This site poses a problem of mixed chemistry. A binder has to cover a patch of aliphatic and aromatic side chains, spread over helix and strand, while accommodating the charged and polar groups around it. The target is HybE, a [NiFe]-hydrogenase assembly chaperone from an unclassified Thioalkalivibrio, and the binder is a 75-residue miniprotein.

Target sequence: MEPPAVHVRRRLETSFQLVQKQRMRAMALCNPVLDVEALGFGELPDRTGRLGVLITPWSMNLIHLPVGAALSEGHVGSRTLPVGEVDFVGAAEVGFGAFESCSLFSPVLQFPDQLTARAVANETLGLLLGETTESGDADWSRLPMKEGRAIRASGGPVDIAVDRRRFLRGAWRDGKR

Starting binder: MIEFKKGEGYYLLEIKGNGYYAFIIIKNYLLFLSNKGIWNIKLPPTISEEEIKELIKDFEENDEDFYEKFIKPLL

This is the structural model for those sequences.
């Protein structure tokens, strides 16, 4: 019998492989060295759902599958992960059904191969679940969490494009010697 | 204290201090993971990974809140 996480990953991959075939034929923004691959989808520590990462040739997304009802398509909601609060957007896909998505990278042309994309996805997932890849002082379960939930009204992380000059000079150097 | 881990084609940076934060750097992209959320920051393609690492080190050395100082103004 197939473990639940493996079943979820297989279903998700099958659905998005179809999306690739039907919608993403030779598009310039698709990374030709990447394949559809789902990672994770083990049960969250609080058992409220499953969390994983979906790699596609056009994006890398954090995917959340709640035990209860998923957010309606296009609706933004916050979910409490071991790391803290993360915004998700409700979505659905033919052949898979409803899920919740948070963009990590879009596009993914910066990745040189599947191995690198997989490594980044696994590192991201481990950090979000409070798992460290290196022994040290950090313990996500013990870090202070601000009550303030400066979570954007729109879902997921934004791709923030910045002027190099602002990034190197203006954001943190005013008022400092 | 900032500790960089070099992966194949990327860097992982974990930041200690006023909260647990992490950065993943690949080329001119910076993924910021925090207890306040997740941000993907696309920087100009002329910026080097070393410049990004230096920026992050400067934030940590000056005890700056990266979210408040850099992310929030961009939102």
């Amino acid at each position: 019998m197939e473990p639940p996480a493996v079943h979820v990953r297989r279903r998700l991959e099958t659905s998005f492989q179809l999306v690739q075939k039907q919608r993403m034929r030779a598009m310039a923004l698709c990374n030709p060295v990447l394949d559809v691959e789902a990672l994770g989808f083990g049960e969250l520590p609080d058992r409220t759902g499953r969390l994983g990462v979906l790699i596609t040739p056009w994006s890398m997304n954090l995917i959340h599958l709640p035990v209860g009802a998923a957010l309606s398509e296009g609706h933004v909601g916050s979910r409490t992960l071991p790391v803290g609060e993360v915004d998700f957007v409700g979505a659905a896909e033919v052949g898979f059904g409803a899920f919740e998505s948070c963009s990590l990278f879009s596009p993914v042309l910066q990745f040189p191969d599947q191995l690198t994309a997989r490594a980044v996805a696994n590192e991201t997932l481990g950090l979000l679940l409070g798992e460290t890849t290196e022994s040290g002082d950090a313990d996500w379960s013990r870090l202070p969490m601000k009550e303030g939930r400066a979570i954007r009204a729109s879902g997921g992380p934004v791709d923030i494009a910045v002027d190099r000059r602002r990034f190197l000079r203006g954001a943190w150097r005013d008022g400092k010697r | 204290m900032i500790e960089f881990k070099k992966g194949e084609g990327y860097y992982l940076l974990e930041i200690k201090g006023n909260g647990y934060y992490a950065f993943i750097i690949i080329k001119n992209y910076l993924l910021f993971l925090s207890n306040k959320g997740i941000w993907n920051i696309k920087l100009p393609p002329t910026i080097s990974e070393e410049e990004i690492k230096e920026l992050i080190k400067d934030f940590e050395e000056n005890d700056e809140d990266f979210y408040e100082k850099f992310i929030k103004p961009l939102l």

Every structure and binding outcome here is predicted by computer, and none is measured. Each trial adds mutations to the reference, meaning the best design so far, and is compared with it. All mutations are in the binder.

## Trial 1: positions 3, 10 and 69

Q: What do E3S, Y10R and K69R do to the starting design?

A: Predicted binding is reduced, and the reference stays. In its loop, binder Y10 lies against target A119, V120 and E123 and hydrogen-bonds to E123. Arginine only grazes A119, forming no salt bridge with the nearby acid. Positions 3 and 69 make no lasting contact either way, so losing the ring is the likeliest cause, although the binder also moves and sheds contacts elsewhere.

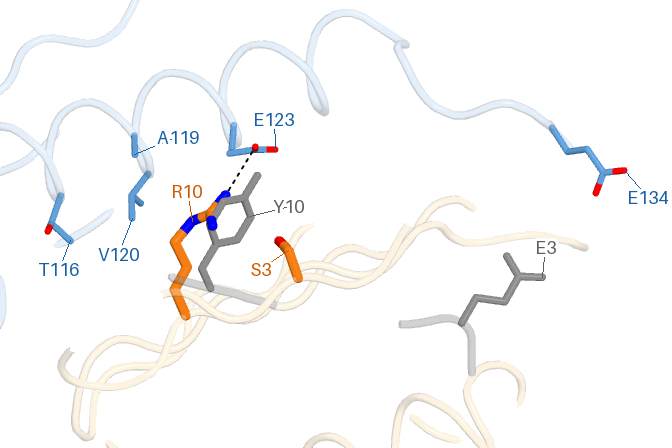
Y10R and E3S are shown with target T116, A119, V120, E123 and E134, with old side chains in gray, new ones in orange and target residues in blue. Here and below, any dashes link polar atoms that lie close in one sampled model; some don't hold up in repeat predictions, and the text doesn't count them.

## Trial 2: positions 9 and 43

Q: How does the binder respond to the loop mutations G9H and L43M?

A: Predicted binding is essentially unchanged, so neither is kept. The binder docks differently. Histidine reaches target P112 and T116, where glycine only brushed T116, while methionine gives up leucine's hold on target V162 and F167. The two effects may cancel.

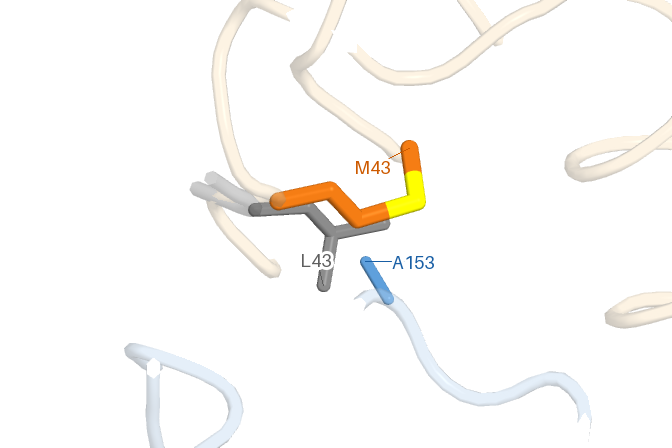
L43M is shown near target A153, with the old binder laid onto the new pose.

## Trial 3: positions 45 and 70

Q: What follows from P45K in a loop and F70Y in the second helix?

A: The modelled interface improves, and both mutations enter the reference. Position 45 stays clear of the target, and tyrosine loses the contacts that binder F70 had with target F167 and A171. As the binder shifts, its L43 and L55 also leave F167. These contacts do not explain the gain.

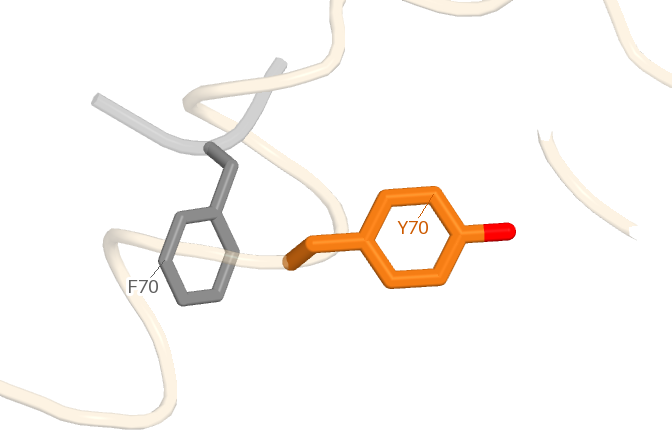
F70Y is shown with the old binder laid onto the new pose, and no target residue is close enough to be drawn.

## Trial 4: positions 27 and 32

Q: What happens with the charge reversal K27E, together with F32L?

A: There is no appreciable predicted change, and the reference stands. Binder loop residue 27 rests against target Q110 as either lysine or glutamate, which suggests that this neutral neighbor cares little about charge. Position 32, on strand 4, has no persistent contact in either form.

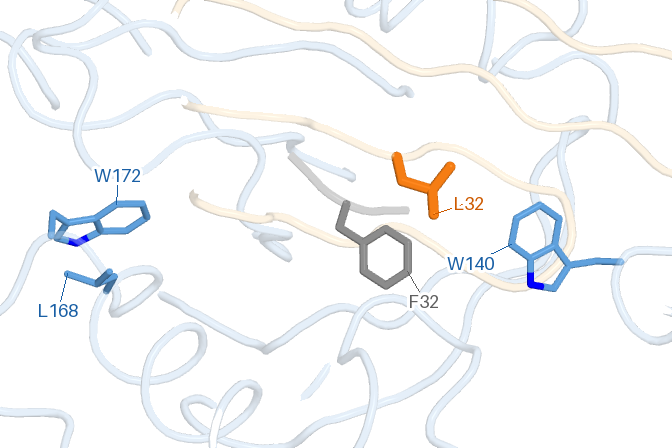
F32L is shown with target W140, L168 and W172.

## Trial 5: positions 5 and 12

Q: How do K5E and L12F, on the first two strands, fare?

A: They bring a large predicted loss and are discarded. Binder K5 forms a salt bridge with target E123, whereas glutamate puts one negative charge beside another. Phenylalanine at 12 makes fuller contact with target E123 and L127 than leucine does, but binder I24 loses touch with E123. Repulsion is a plausible cause, though the larger ring may contribute.

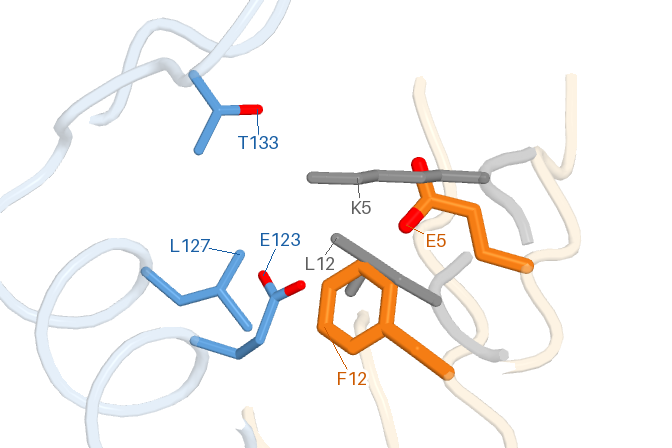
L12F and K5E are shown with target E123, L127 and T133.

## Trial 6: positions 3, 21 and 29

Q: What is the effect of E3Y, Y21F and Y29Q?

A: Predicted binding holds about level, and none is carried forward. On strand 4, binder Y29 covers target F105, P107 and Q110. Glutamine loses P107 but keeps the others and hydrogen-bonds to Q110, apparently a fair exchange. Positions 3 and 21 remain outside the interface.

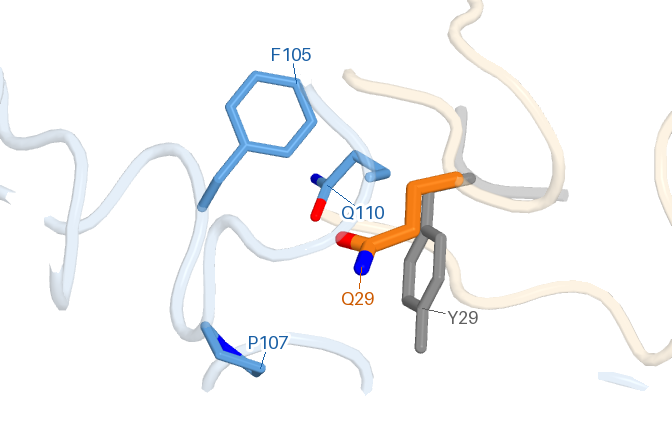
Y29Q is shown with target F105, P107 and Q110, with the old binder laid onto the new pose.

## Trial 7: positions 21 and 40

Q: Where do Y21P on strand 3 and N40K on strand 5 lead?

A: The modelled interface deteriorates sharply, so the reference is retained. Binder N40 hydrogen-bonds to the backbone of target S103, while lysine merely skims that region. Proline finds target A138, W140 and L143, but binder N35 and G37 lose their backbone bonds to target E85. Proline lacks an amide hydrogen and may distort the sheet, so either mutation could be responsible.

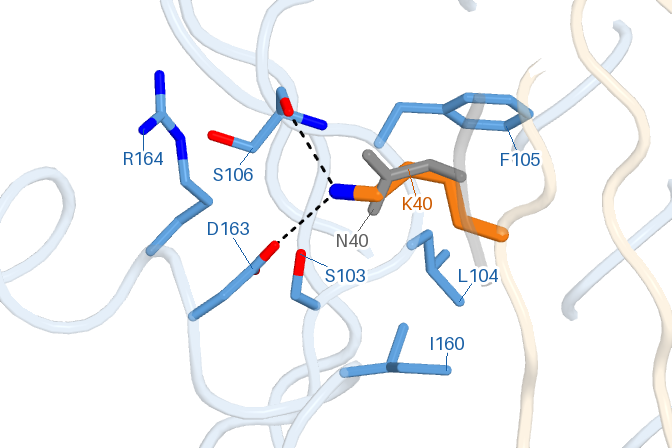
N40K is shown with nearby target residues, including S103, L104, F105 and S106.

## Trial 8: positions 8, 15 and 31

Q: What comes of E8Q, I15T and L31A?

A: The result is a predicted loss, and all three are dropped. Binder L31, on strand 4, meets target L104 and F105, but the short alanine reaches only F105. Residue 8 gains a backbone hydrogen bond to target T116, and residue 15 stays out of contact. Thinner hydrophobic cover is a reasonable explanation, though it is not tested alone.

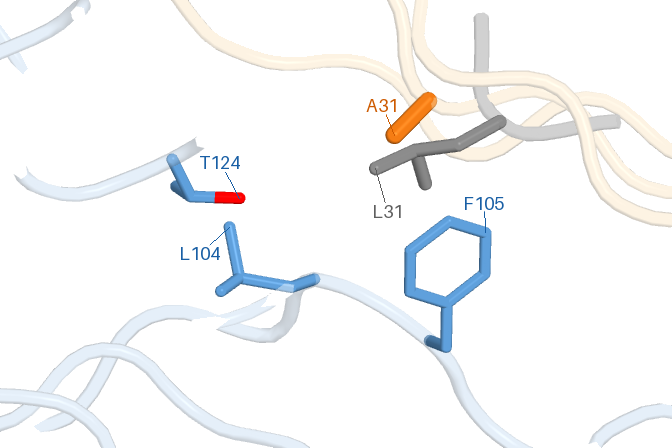
L31A is shown with target L104, F105 and T124.

## Trial 9: positions 3, 9 and 19

Q: How does the design behave with E3R, G9N and G19S?

A: Predicted binding is improved, making this the new reference. The binder adopts a different placement, in which two previously idle positions engage. R3, on strand 1, lies along target T132 and T133 and hydrogen-bonds to the T133 backbone. N9 meets target P112 and T116, its loop now hydrogen-bonded to T116. Residue 19 loses a faint contact with target L143. The new polar links may help, but their shares cannot be separated.

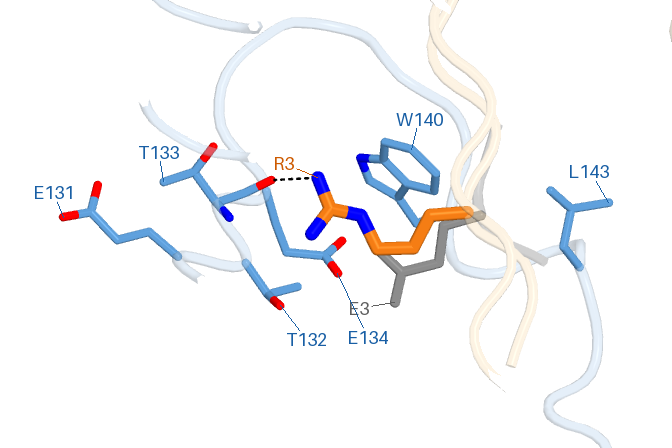
E3R is shown with target residues including T132, T133 and E134, with the old binder laid onto the new pose.

## Trial 10: positions 14 and 16

Q: What do the conservative mutations E14Q and K16R produce?

A: Predicted binding is greatly reduced, and the pair is rejected. In the reference, binder E14 on strand 2 leans on target L127, and K16 in the following loop lightly touches target T132. The variant cannot be placed reliably on the target, so there are no trustworthy new contacts to explain the loss.

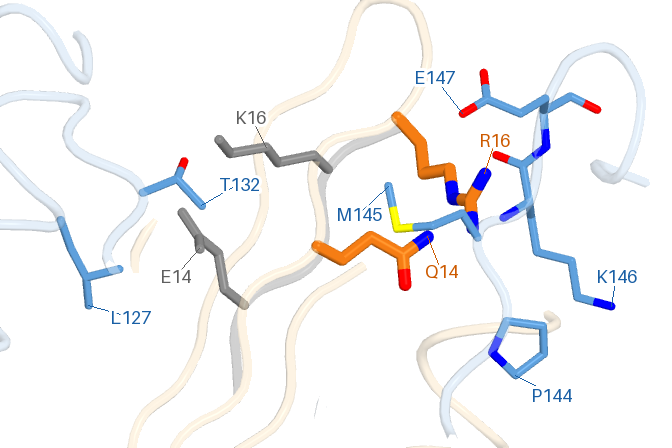
E14Q and K16R are shown with target residues including L127 and T132, with the variant laid onto the earlier design's pose.

## Trial 11: positions 12, 31 and 40

Q: What happens when L12E, L31F and N40K come together?

A: A large predicted loss follows, leaving the reference in place. The binder docks another way. Its residue 12 leaves target E123 and L127 to hydrogen-bond with S103, and residue 31 abandons target L104 and F105 for a patch around L127 and W140. Binder K40 forms a salt bridge with target E123, where asparagine only grazed L104. Charging a hydrophobic position and enlarging another may spoil the original fit.

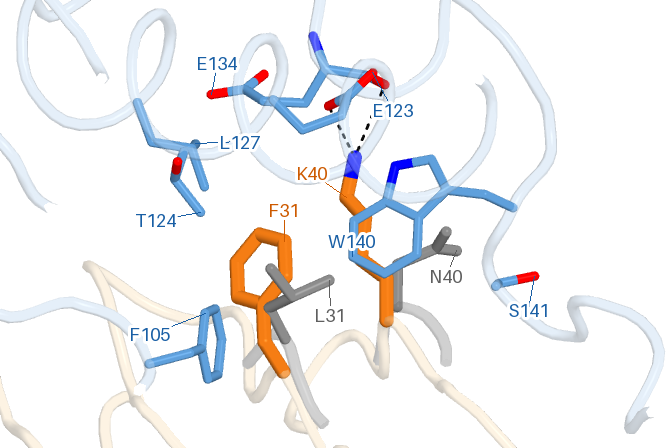
N40K and L31F are shown with target residues including F105, E123, L127 and W140, with the old binder laid onto the new pose.

## Trial 12: positions 40 and 58

Q: What does lengthening two side chains, through N40Q and D58E, do?

A: Predicted binding stays much the same, and neither mutation is adopted. Glutamine reaches farther than asparagine, hydrogen-bonding to target S103 and the S106 backbone and lying against L104, F105 and W172. Residue 58, in the first helix, remains uninvolved. Extra contacts do not necessarily make a better design.

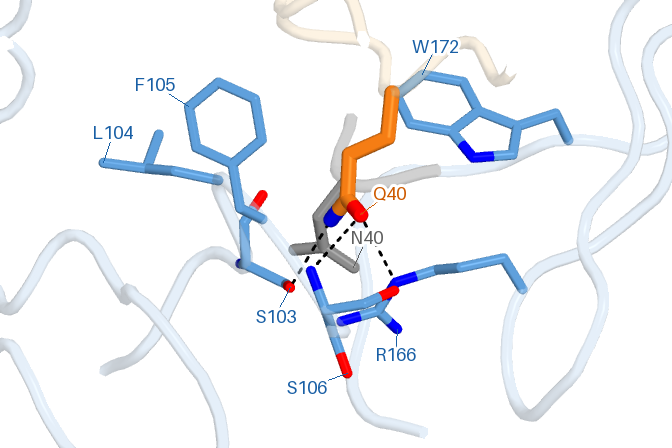
N40Q is shown with target residues including S103, L104, F105, S106 and W172.

## Trial 13: positions 33 and 55

Q: How do the hydrophobic swaps L33I and L55M turn out?

A: They yield a predicted gain and join the reference. Residue 33, on strand 4, touches target L127 and L128 both before and after, and residue 55 in the first helix has no lasting contact. The binder moves somewhat. Isoleucine's branched shape generally suits strands and might steady this one, but the contacts reveal no cause.

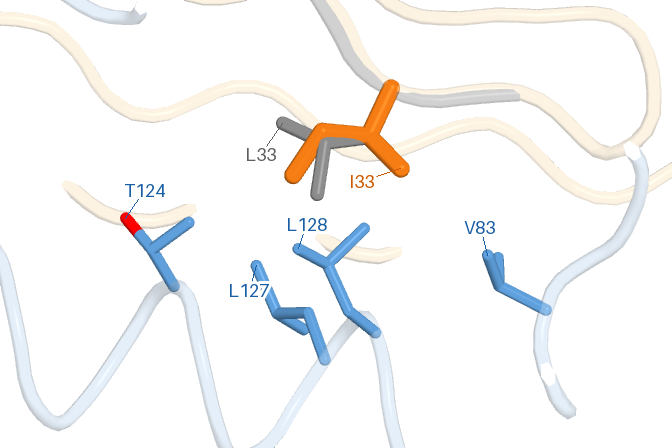
L33I is shown with target V83, T124, L127 and L128, with the old binder laid onto the new pose.

## Trial 14: positions 7 and 40

Q: What does N40Q do in this reference, alongside G7S?

A: The modelled interface is about as good as before, so the reference stays. Binder N40 here bonds to the backbones of target S103 and I151. Glutamine keeps S103 and gives up I151, adding a bond to the S106 backbone and contact with L104 and F105. That looks like an even trade. Loop position 7 does not engage the target.

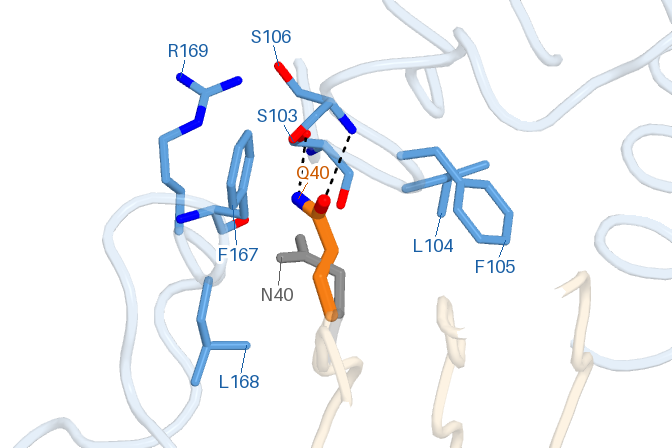
N40Q is shown with target residues including S103, L104, F105 and S106, with the old binder laid onto the new pose.

## Trial 15: positions 3 and 31

Q: What results from R3K with L31F?

A: The modelled interface deteriorates, and both are set aside. Lysine loses arginine's contacts with target T132 and S135. Phenylalanine meets the same target residues as leucine, L104, F105 and T124, yet binder N35 and G37 lose their backbone bonds to target E85. The bulkier ring may push the binder out of alignment, although R3K could also matter.

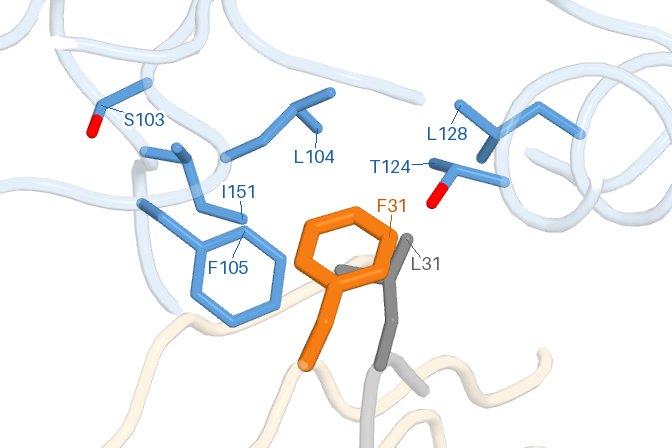
L31F is shown with target residues including L104, F105 and T124.

## Trial 16: positions 5 and 51

Q: How does the binder fare with K5P and E51A?

A: Predicted binding falls steeply, and the reference is kept. Proline removes the salt bridge from binder K5 to target E123, and binder L31 slips off target T124. Position 51, in the first helix, makes no lasting contact before or after. With trial 5, this points to the lysine's charge being important, though proline may also disturb strand 1.

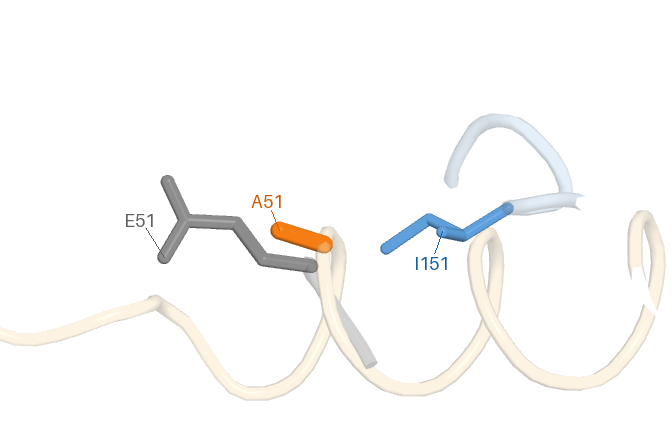
E51A is shown near target I151, with the old binder laid onto the new pose.

## Trial 17: positions 27, 31 and 75

Q: What does L31F do when accompanied by K27M and L75M?

A: Predicted binding is reduced, so none is retained. Residue 27 still meets target Q110, residue 31 keeps its partners, and the terminal methionine just brushes target R164. Binder K16 loses a hydrogen bond to target T132, and the backbone bonds to target E85 disappear again. Since trial 15 shares both L31F and that last loss, the ring is the leading suspect.

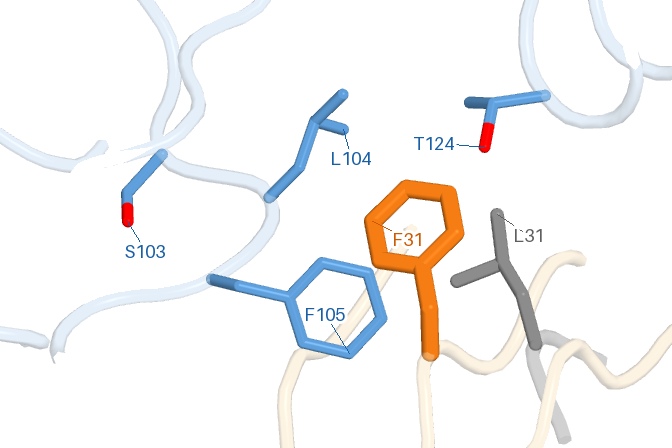
L31F is shown with target S103, L104, F105 and T124.

## Trial 18: positions 20, 39 and 40

Q: What is the outcome of Y20P, W39H and N40Q?

A: The modelled interface improves, and all three are carried forward. Binder loop residue 20 releases target V83, and residue 39 on strand 5 releases target R152. Q40 trades asparagine's bonds to target S103 and I151 for contact with F105 and a bond to the S106 backbone. N40Q brings no gain in trials 12 and 14, so the other mutations or the combination may be responsible. The contacts leave this unresolved.

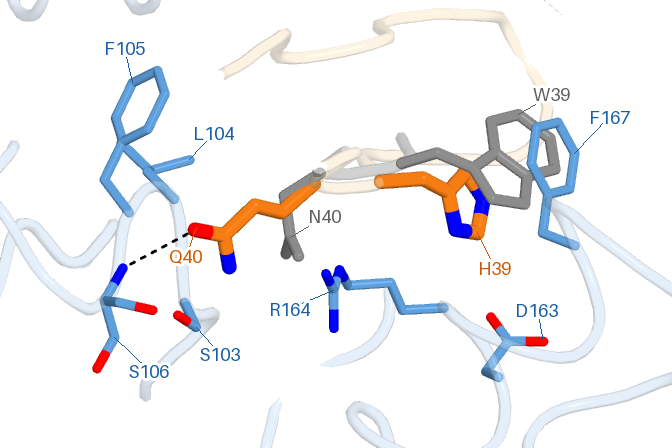
N40Q and W39H are shown with target residues including S103, F105 and S106, with the old binder laid onto the new pose.

## What the target wants

The best design comes from trial 18. It carries E3R, G9N, G19S, Y20P, L33I, W39H, N40Q, P45K, L55M and F70Y. Its interface is modelled with confidence, and its predicted binding is far better than at the start.

Final binder: MIRFKKGENYYLLEIKGNSPYAFIIIKNYLLFISNKGIHQIKLPKTISEEEIKEMIKDFEENDEDFYEKYIKPLL

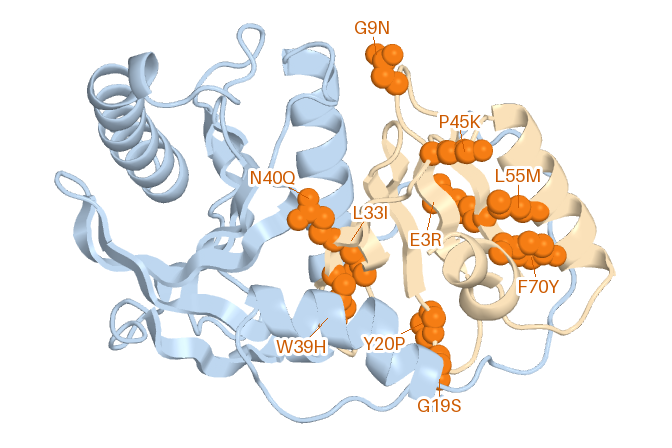
The final complex is shown with the target in pale blue, the binder in pale orange and side chains that differ from the start as orange spheres.

The predictions favor a hydrophobic sheet face, with binder L12, I24, I26, L31, I33 and I38 covering target L104, F105, V120, T124, L127 and L128. Leucine appears the right size at 31, as every variant with alanine or phenylalanine there fares worse.

Around that core, they favor binder K5 paired with target E123, the Y10 ring against the same helix, and backbone bonds from binder N35 and G37 to target E85. A neutral amide suits position 40, and asparagine at 9 offers a hydrogen bond to target T116. Positions 27 and 29 seem more tolerant.

The predictions argue against an acid or proline at 5, arginine at 10, an acid at 12, lysine at 40, and E14Q combined with K16R. Because every trial changes several residues, these preferences remain inferences.